# Editing an antibody against a transposase domain

Our target is the transposase InsH N-terminal domain-containing protein from Cytophagales, or possibly just one domain of it. The site is largely helical: Pro3, Val4 and Phe7 near the N-terminus, a stretch around Gln57 and Leu58, a short loop at Tyr59 and Pro60, and then a helix bearing Val63, Gln66, Leu67 and Arg70.

Here is the target: MDPVVFFKLVLVGYLENITNDRRLLEHCAMRLDLLYFLGYELDEALPWHSTVSRTRQLYPATVFEQLFDRVFGLCVQQGLVAGL

And here is our starting antibody Fv: VH: DVQLQESGPSLVKPSQTLSLTCSVTGDSISYNLLSWIRKFPGNRLEYMGYVFILGVTNYNPSLKSRISITRDTSKNQYYLDLNSVTTEDTATYYCANLARGYWGQGTLVTVSA VL: DIVLTQSPATLSVTPGNSVSLSCRASQSISNYLHWYQQKSHESPRLLIKAASTLASGIPSRFSGSGSGTDFTLSINSVETEDFGMYFCQQGYGLPLTFGGGTKLEIK

Modelled complex:
């Protein structure tokens, strides 16, 4: 799976609080702005949720939690999110 | 096609800093997770650490504060610094994108007086 | 650290026969187990990802199985180009760790 597409999917799931990969892909398929962000045409199929899940397993299990903690910390530091 | 290539000195004296560069061609490193791994004489592989986006890093506790892994996305390069080396740091050093199964060819670094 | 124990340390086989290599984890790592081949003077080559998924370009005579603590790499009808070192690597816990390796050699 293309790592850029994978990272963008993971980021969308984090920002929109979608924790299920099936729901994440269904959500992205209905959003023109997200399809553009992911680099997909309107008639182009998104990856299967199982492809996304298997791709996650190729990364260290904790790396995405570390990434989200860093993103959240930056948002709090910049005043964009009140310490959730 | 994506290629990773390690470069740096092949001989380093004890107590010095070992500095290596991993140059990546065929892809942008902006969203990649890059690991440094070394192989000791006797075929033992050791994970050294990784660097990812937004300053996300992890270092093997066995290397404690001796290790630093950084990147420069404008040069498409990763860097390994290992301070205060001893002869026990003699190994072949690899950079690798483990998630995609890409490894450099490796570079042998000998630590000797 | 999560210890990966590979056995046997050395495995001698006649080409055409099948073999199985073992990797055992000191705690459950789910399916976060990857298999690599490394031939002399080459870098490691990814064979199996996430316990059982064949990596791109790897011949179908290679397969992986297991989850939790016990994992197996199987090679059906070993070919002469298959001789070399085989390592398992876990991606579940930090630091990431590798097994000690199994040397596959001609009998």
């Amino acid at each position: 799976m293309d790592p850029v597409v994978f990272f963008k999917l993971v980021l969308v799931g984090y920002l929109e609080n979608i924790t299920n990969d099936r729901r994440l892909l269904e959500h992205c398929a209905m959003r023109l702005d997200l399809l553009y962000f992911l680099g997909y045409e309107l008639d182009e199929a998104l990856p299967w949720h199982s492809t996304v899940s298997r791709t996650r397993q190729l990364y260290p299990a904790t790396v995405f939690e570390q990434l989200f903690d860093r993103v959240f910390g930056l948002c709090v530091q910049q005043g964009l999110v009140a310490g959730l | 096609d994506v290629q990773l290539q390690e470069s740096g000195p092949s001989l380093v004296k004890p107590s010095q800093t070992l500095s290596l560069t991993c140059s990546v061609t065929g892809d942008s490193i902006s969203y990649n997770l890059l690991s440094w791994i070394r192989k000791f004489p006797g075929n033992r592989l050791e994970y050294m650490g990784y660097v990812f986006i937004l300053g996300v890093t992890n270092y093997n506790p066995s290397l404690k504060s001796r290790i630093s892994i950084t990147r420069d996305t404008s040069k498409n390069q990763y860097y390994l610094d290992l301070n205060s080396v001893t002869t026990e740091d003699t190994a072949t050093y690899y950079c690798a994108n483990l998630a995609r199964g890409y490894w450099g060819q490796g570079t042998l670094v000998t630590v000797s007086a | 650290d999560i210890v990966l124990t590979q056995s046997p340390a050395t495995l001698s086989v006649t080409p055409g026969n099948s073999v199985s290599l073992s990797c055992r984890a000191s705690q459950s790592i789910s399916n976060y187990l990857h298999w690599y081949q490394q031939k002399s003077h080459e870098s490691p080559r990814l064979l199996i990802k996430a316990a059982s998924t064949l990596a791109s370009g790897i011949p179908s005579r290679f397969s992986g199985s297991g989850s939790g603590t016990d994992f197996t790499l199987s090679i059906n009808s070993v070919e002469t180009e298959d001789f070399g070192m085989y390592f398992c690597q876990q991606g579940y816990g930090l630091p990431l760790t590798f097994g000690g390796g199994t040397k596959l050699e001609i009998k």

Numbering runs sequentially along each chain. Every structure and binding change we discuss is computed, not observed. We build each design on the best one so far, which we call the template.

## Heavy Y31N + heavy N58L + light K49Y

Heavy Tyr31 rests on the target's Val4 and Phe7, heavy Asn58 grazes Gln66, and light Lys49, in the framework, lies against Leu58. With these edits in place, the target is predicted to be engaged worse than by the template. No reliable pose emerges. Small, polar asparagine may cover Val4 and Phe7 poorly, but we cannot single it out.

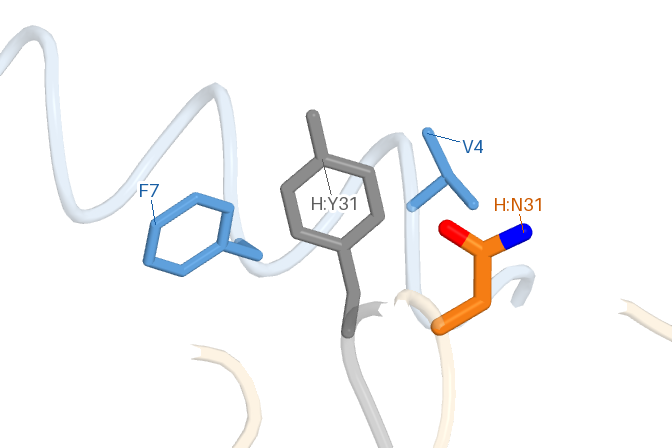
Heavy Y31N is overlaid on the template's pose near Val4 and Phe7, with the old side chain gray, the new one orange and target residues blue. Here and below, any dashes link polar atoms that lie close in one sampled model; the text follows the consensus of the predictions, so the two can differ.

## Heavy L33R + heavy V56T + light Y32F

Heavy Leu33 touches the target's Tyr59, Pro60 and Val63; heavy Val56 meets Gln66, Leu67 and Arg70; light Tyr32 contacts Gln57 and Ala61. The computed outcome is a destabilized complex. The binder's placement is uncertain, though we might suspect arginine, which brings a charge to a mostly nonpolar patch.

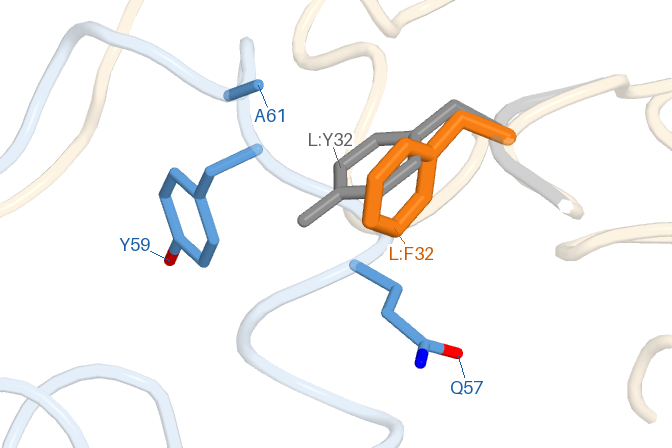
Light Y32F is overlaid on the template's pose beside the target's Gln57, Tyr59 and Ala61.

## Heavy F52I + heavy V56D + heavy R100Q

Heavy Phe52 leans on the target's Val63, Val56 on Gln66, Leu67 and Arg70, and Arg100 on Pro3. Should the binder carry these edits, its predicted affinity falls. Three contacting side chains change at once, and without a trustworthy pose we cannot apportion the loss.

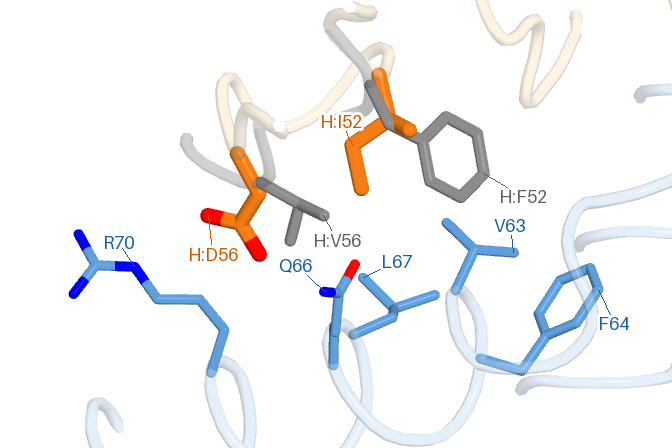
Heavy V56D + heavy F52I are overlaid on the template's pose along the target's Val63, Gln66, Leu67 and Arg70.

## Heavy Y31K + light N31S + light G91S

Heavy Tyr31 covers the target's Val4 and Phe7. Light Asn31 hydrogen-bonds to Gln57, and light Gly91 makes a backbone-to-backbone hydrogen bond with Ala61. With these edits, modelled engagement is worse than the template's. The pose is unresolved; lysine may suit the nonpolar patch poorly, or serine may crowd a close backbone approach.

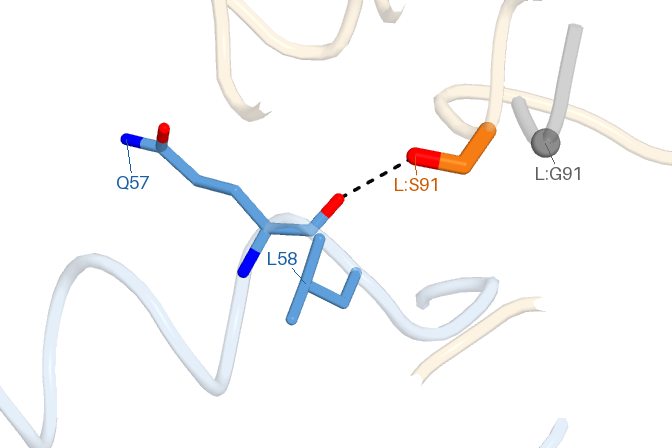
Light G91S appears with the target's Gln57 and Leu58.

## Heavy N32D

Heavy Asn32 only brushes the target's Pro3. The predicted outcome of this single edit is a less stable complex, and no dependable pose is found. Aspartate keeps the shape but adds a charge, which may go uncompensated in this template.

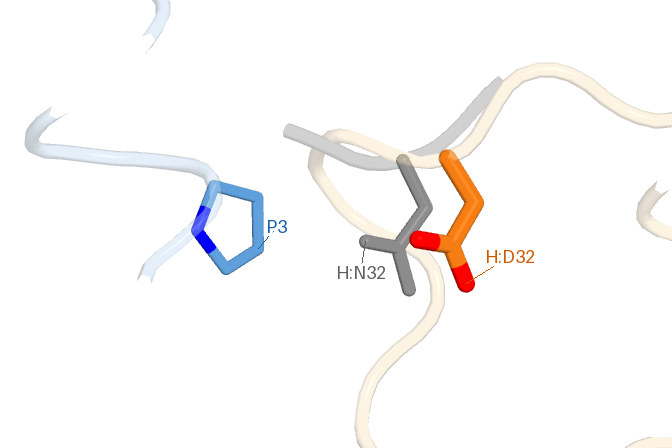
Heavy N32D appears beside the target's Pro3.

## Light N31K

We return to light Asn31 and its hydrogen bond to the target's Gln57. Should the binder carry lysine here, its affinity is expected to fall. We get no convincing pose, but a long, positive side chain may be unwelcome near the target's Arg54 and Arg56.

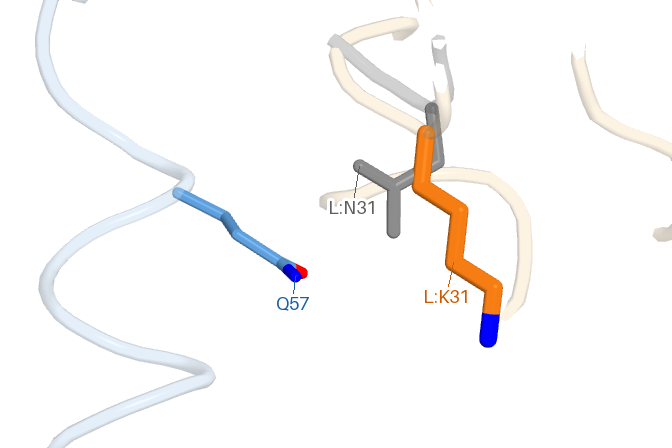
Light N31K appears beside the target's Gln57.

## Heavy Y50H + heavy I53T

Heavy Tyr50 lies against the target's Pro60 and Val63 and hydrogen-bonds to Gln66, while heavy Ile53 touches Phe7 and Leu67. With both edits in place, predicted binding is weaker than the template's. The geometry is uncertain, but both replacements are smaller and more polar, so nonpolar contact is plausibly lost.

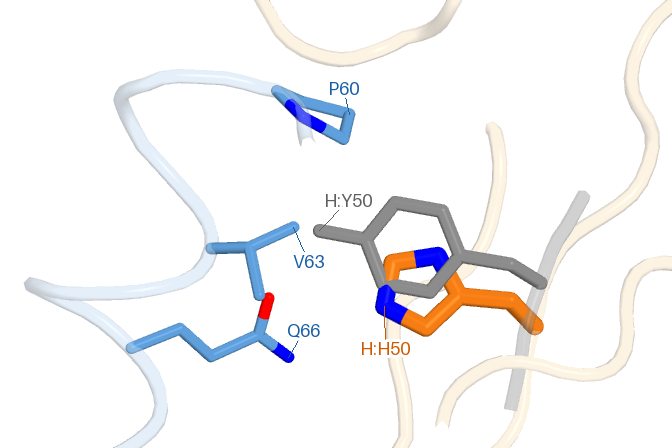
Heavy Y50H appears with the target's Pro60, Val63 and Gln66.

## Heavy Y50V + light H34L + light A50F

Again we edit heavy Tyr50, partner to the target's Pro60, Val63 and Gln66. Light His34 contacts Leu58, and light Ala50 skims Gln57. In the model, the combination destabilizes the complex. No clear pose results. Valine cannot make the tyrosine's hydrogen bond, and phenylalanine may be too bulky for the alanine's place.

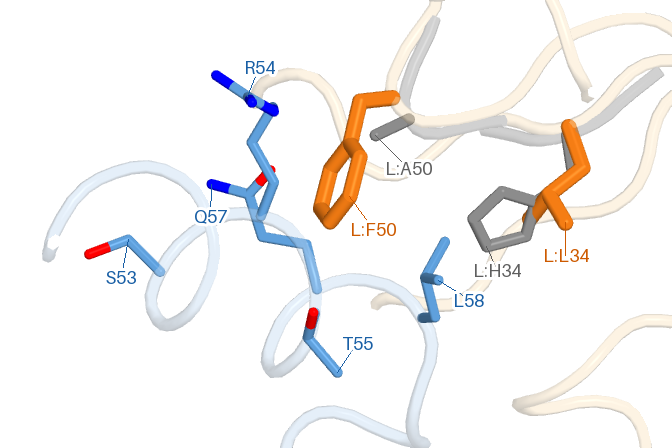
Light A50F + light H34L are overlaid on the template's pose near the target's Arg54, Gln57 and Leu58.

## Light N31D

Light Asn31, the hydrogen-bond partner of the target's Gln57, now becomes aspartate. Should the binder carry this edit, its predicted affinity holds about steady, and we keep the template. Asp31 only grazes Gln57, so the hydrogen bond seems dispensable. Lysine's trouble here may therefore have been its length or positive charge.

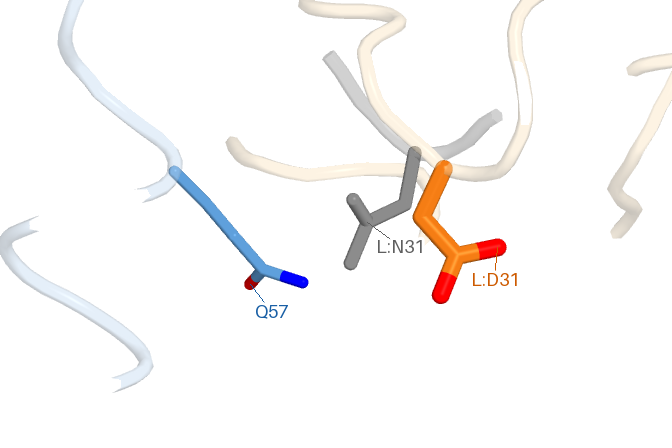
Light N31D appears beside the target's Gln57.

## Heavy Y50N + heavy V56Y + light L94F

Heavy Tyr50 and Val56 together span the target's Pro60, Val63, Gln66, Leu67 and Arg70, and light Leu94 lightly brushes Pro60, Thr62 and Gln66. With these edits, the target is predicted to be held less well than by the template. Placement is again unreliable. Losing Tyr50 may matter, as may crowding from the new rings.

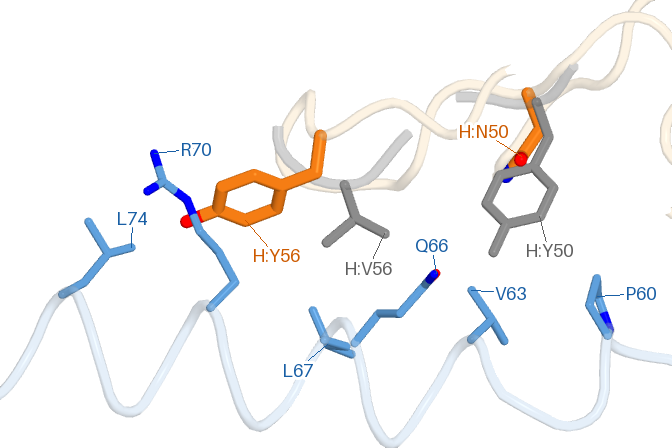
Heavy V56Y + heavy Y50N are overlaid on the template's pose near the target's Pro60, Val63, Gln66, Leu67 and Arg70.

## Heavy L54I + heavy V56A + light Y32T

Heavy Leu54 touches the target's Leu67, and its backbone hydrogen-bonds to Arg70. Heavy Val56 sits against Gln66, Leu67 and Arg70, and light Tyr32 against Gln57 and Ala61. The computed outcome is a weaker complex, with no credible pose. Alanine and threonine both shrink the side chain, perhaps leaving gaps.

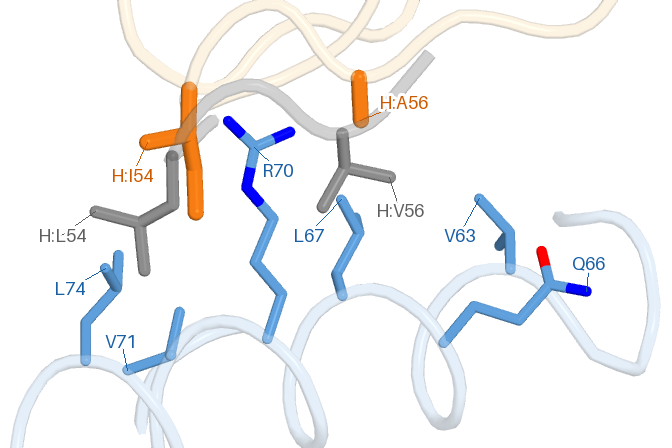
Heavy L54I + heavy V56A appear with the target's Gln66, Leu67 and Arg70.

## Heavy V56D + light N31S + light T53W

Heavy Val56 contacts the target's Gln66, Leu67 and Arg70, light Asn31 hydrogen-bonds to Gln57, and light Thr53 hardly reaches Arg54. Should the binder carry these edits, its predicted affinity rises. This design becomes the template.

Heavy Asp56 stays against Gln66 and forms a salt bridge with Arg70. Light Trp53 lies on Arg54 and Leu58, while light Ser31 merely grazes Gln57. Elsewhere, heavy Leu54 gains contact with Arg70 and light Leu94 with Pro60; heavy Tyr50 leaves Pro60, heavy Ile53 leaves Leu67, and light Gly91 loses its bond to Ala61.

An acid and a broad aromatic ring are both natural partners for arginine, which may explain the gain. But neither is isolated, and we have seen V56D and N31S in losing combinations.

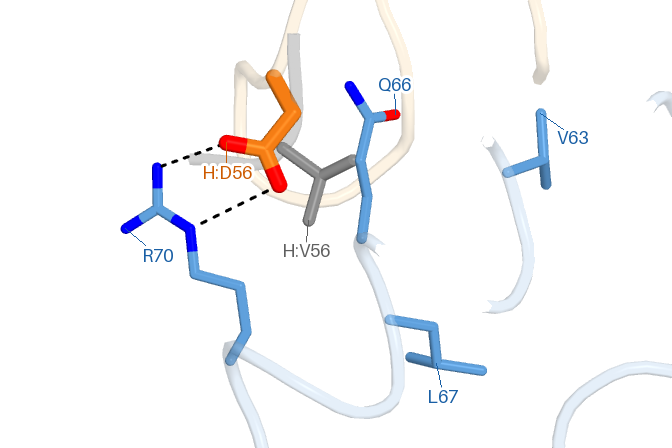
Heavy V56D appears with the target's Val63, Gln66, Leu67 and Arg70.

## Light Y32H

In our new template, light Tyr32 rests against the target's Gln57. With histidine in its place, the target is predicted to be engaged better, and we carry the edit forward. His32 rests on that same glutamine, so the contacts do not explain the gain. Perhaps a compact, polar ring suits this neighbor.

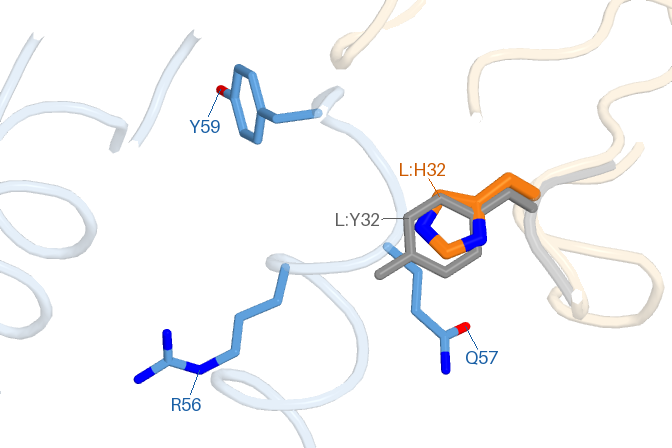
Light Y32H appears with the target's Arg56, Gln57 and Tyr59.

## Heavy Y31K + heavy D56V + light W53T

Heavy Tyr31 now touches the target's Pro3, Val4 and Lys8. Heavy Asp56 contacts Gln66 and pairs with Arg70, and light Trp53 covers Arg54 and Leu58. The predicted outcome is a destabilized complex, so the template stands.

Heavy Lys31 touches Val4 and forms a salt bridge with Asp2. Heavy Val56 meets Gln66 and Leu67 but loses Arg70, and light Thr53 makes no lasting contact. Among other heavy-chain shifts, Phe52 trades Phe7 for Pro3 and Leu67, Ile53 gains Val4, Tyr50 stops resting on Gln66, and Arg100 leaves Pro3. The new salt bridge apparently cannot offset what is given up, including both arginine contacts.

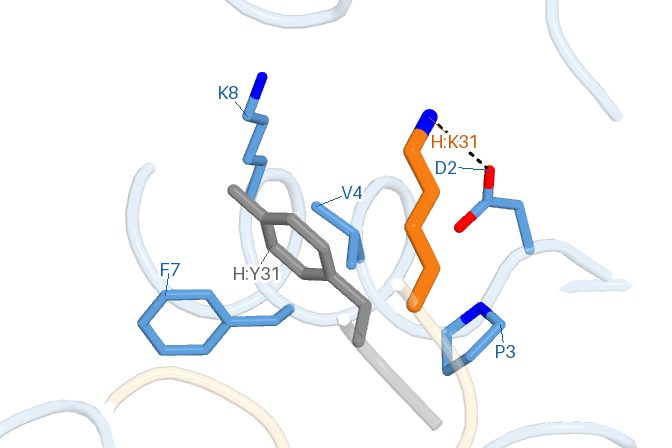
Heavy Y31K appears with the target's Asp2, Pro3, Val4, Phe7 and Lys8.

## Heavy Y31L + heavy N32D

Heavy Tyr31 lies against the target's Pro3, Val4 and Lys8, while heavy Asn32 just skims Pro3. Should the binder carry both edits, its computed affinity rises, and we keep them.

Leu31 retains only Val4, but Asp32 now nestles against Pro3 and Tyr59 and hydrogen-bonds to the tyrosine. Heavy Ala99 gains contact with Leu58 as light Trp53 loses it. Recall that N32D alone lowered predicted binding in the starting design. The smaller leucine may let the aspartate settle in, although the intervening edits could also be responsible.

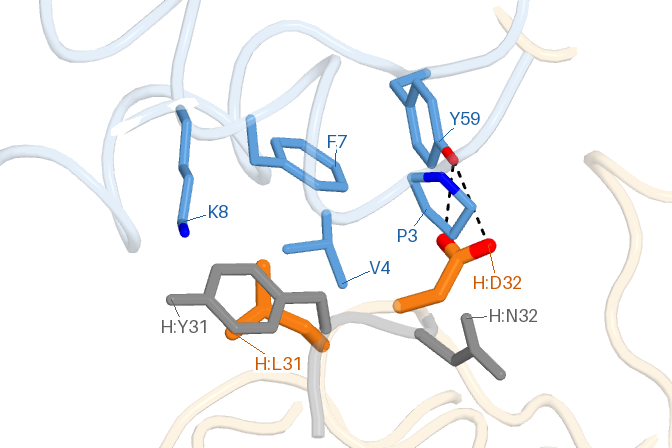
Heavy Y31L + heavy N32D appear with the target's Pro3, Val4, Phe7, Lys8 and Tyr59.

## What this target wants

That last design is our best, carrying heavy Y31L + N32D + V56D and light N31S + Y32H + T53W. It is predicted to bind far better than the start, with moderate confidence in the interface.

Here is its sequence: VH: DVQLQESGPSLVKPSQTLSLTCSVTGDSISLDLLSWIRKFPGNRLEYMGYVFILGDTNYNPSLKSRISITRDTSKNQYYLDLNSVTTEDTATYYCANLARGYWGQGTLVTVSA VL: DIVLTQSPATLSVTPGNSVSLSCRASQSISSHLHWYQQKSHESPRLLIKAASWLASGIPSRFSGSGSGTDFTLSINSVETEDFGMYFCQQGYGLPLTFGGGTKLEIK

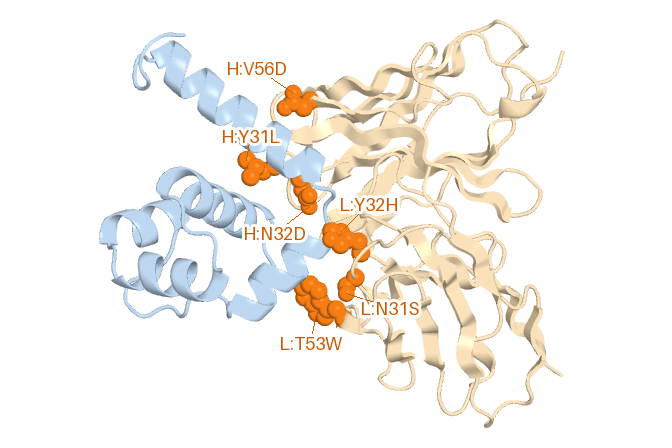
The whole final complex shows the target in pale blue, the binder in pale orange and side chains that differ from the start as orange spheres.

The predictions favor a nonpolar center with well-placed polar partners around it. On the heavy chain, Leu31, Leu33, Phe52 and Ala99 cover the target's Val4, Phe7, Leu58, Tyr59 and Val63. Heavy Tyr50 supplies a ring for Val63 and a hydrogen bond for Gln66. Short acids at heavy 32 and 56 meet Tyr59 and Arg70, though their value appears to depend on the accompanying edits.

On the light chain, the predictions favor a large aromatic at 53, against Arg54, and histidine at 32, which in the final model hydrogen-bonds to the backbone of Gln57. Light His34 and Lys49 flank Leu58, Leu94 touches Pro60 and Thr62, and position 31 tolerates small polar or acidic side chains.

They argue against lysine at light 31 and, less firmly because other edits came along, against replacing heavy Tyr50 or putting asparagine, lysine or arginine where heavy 31 and 33 meet nonpolar surface.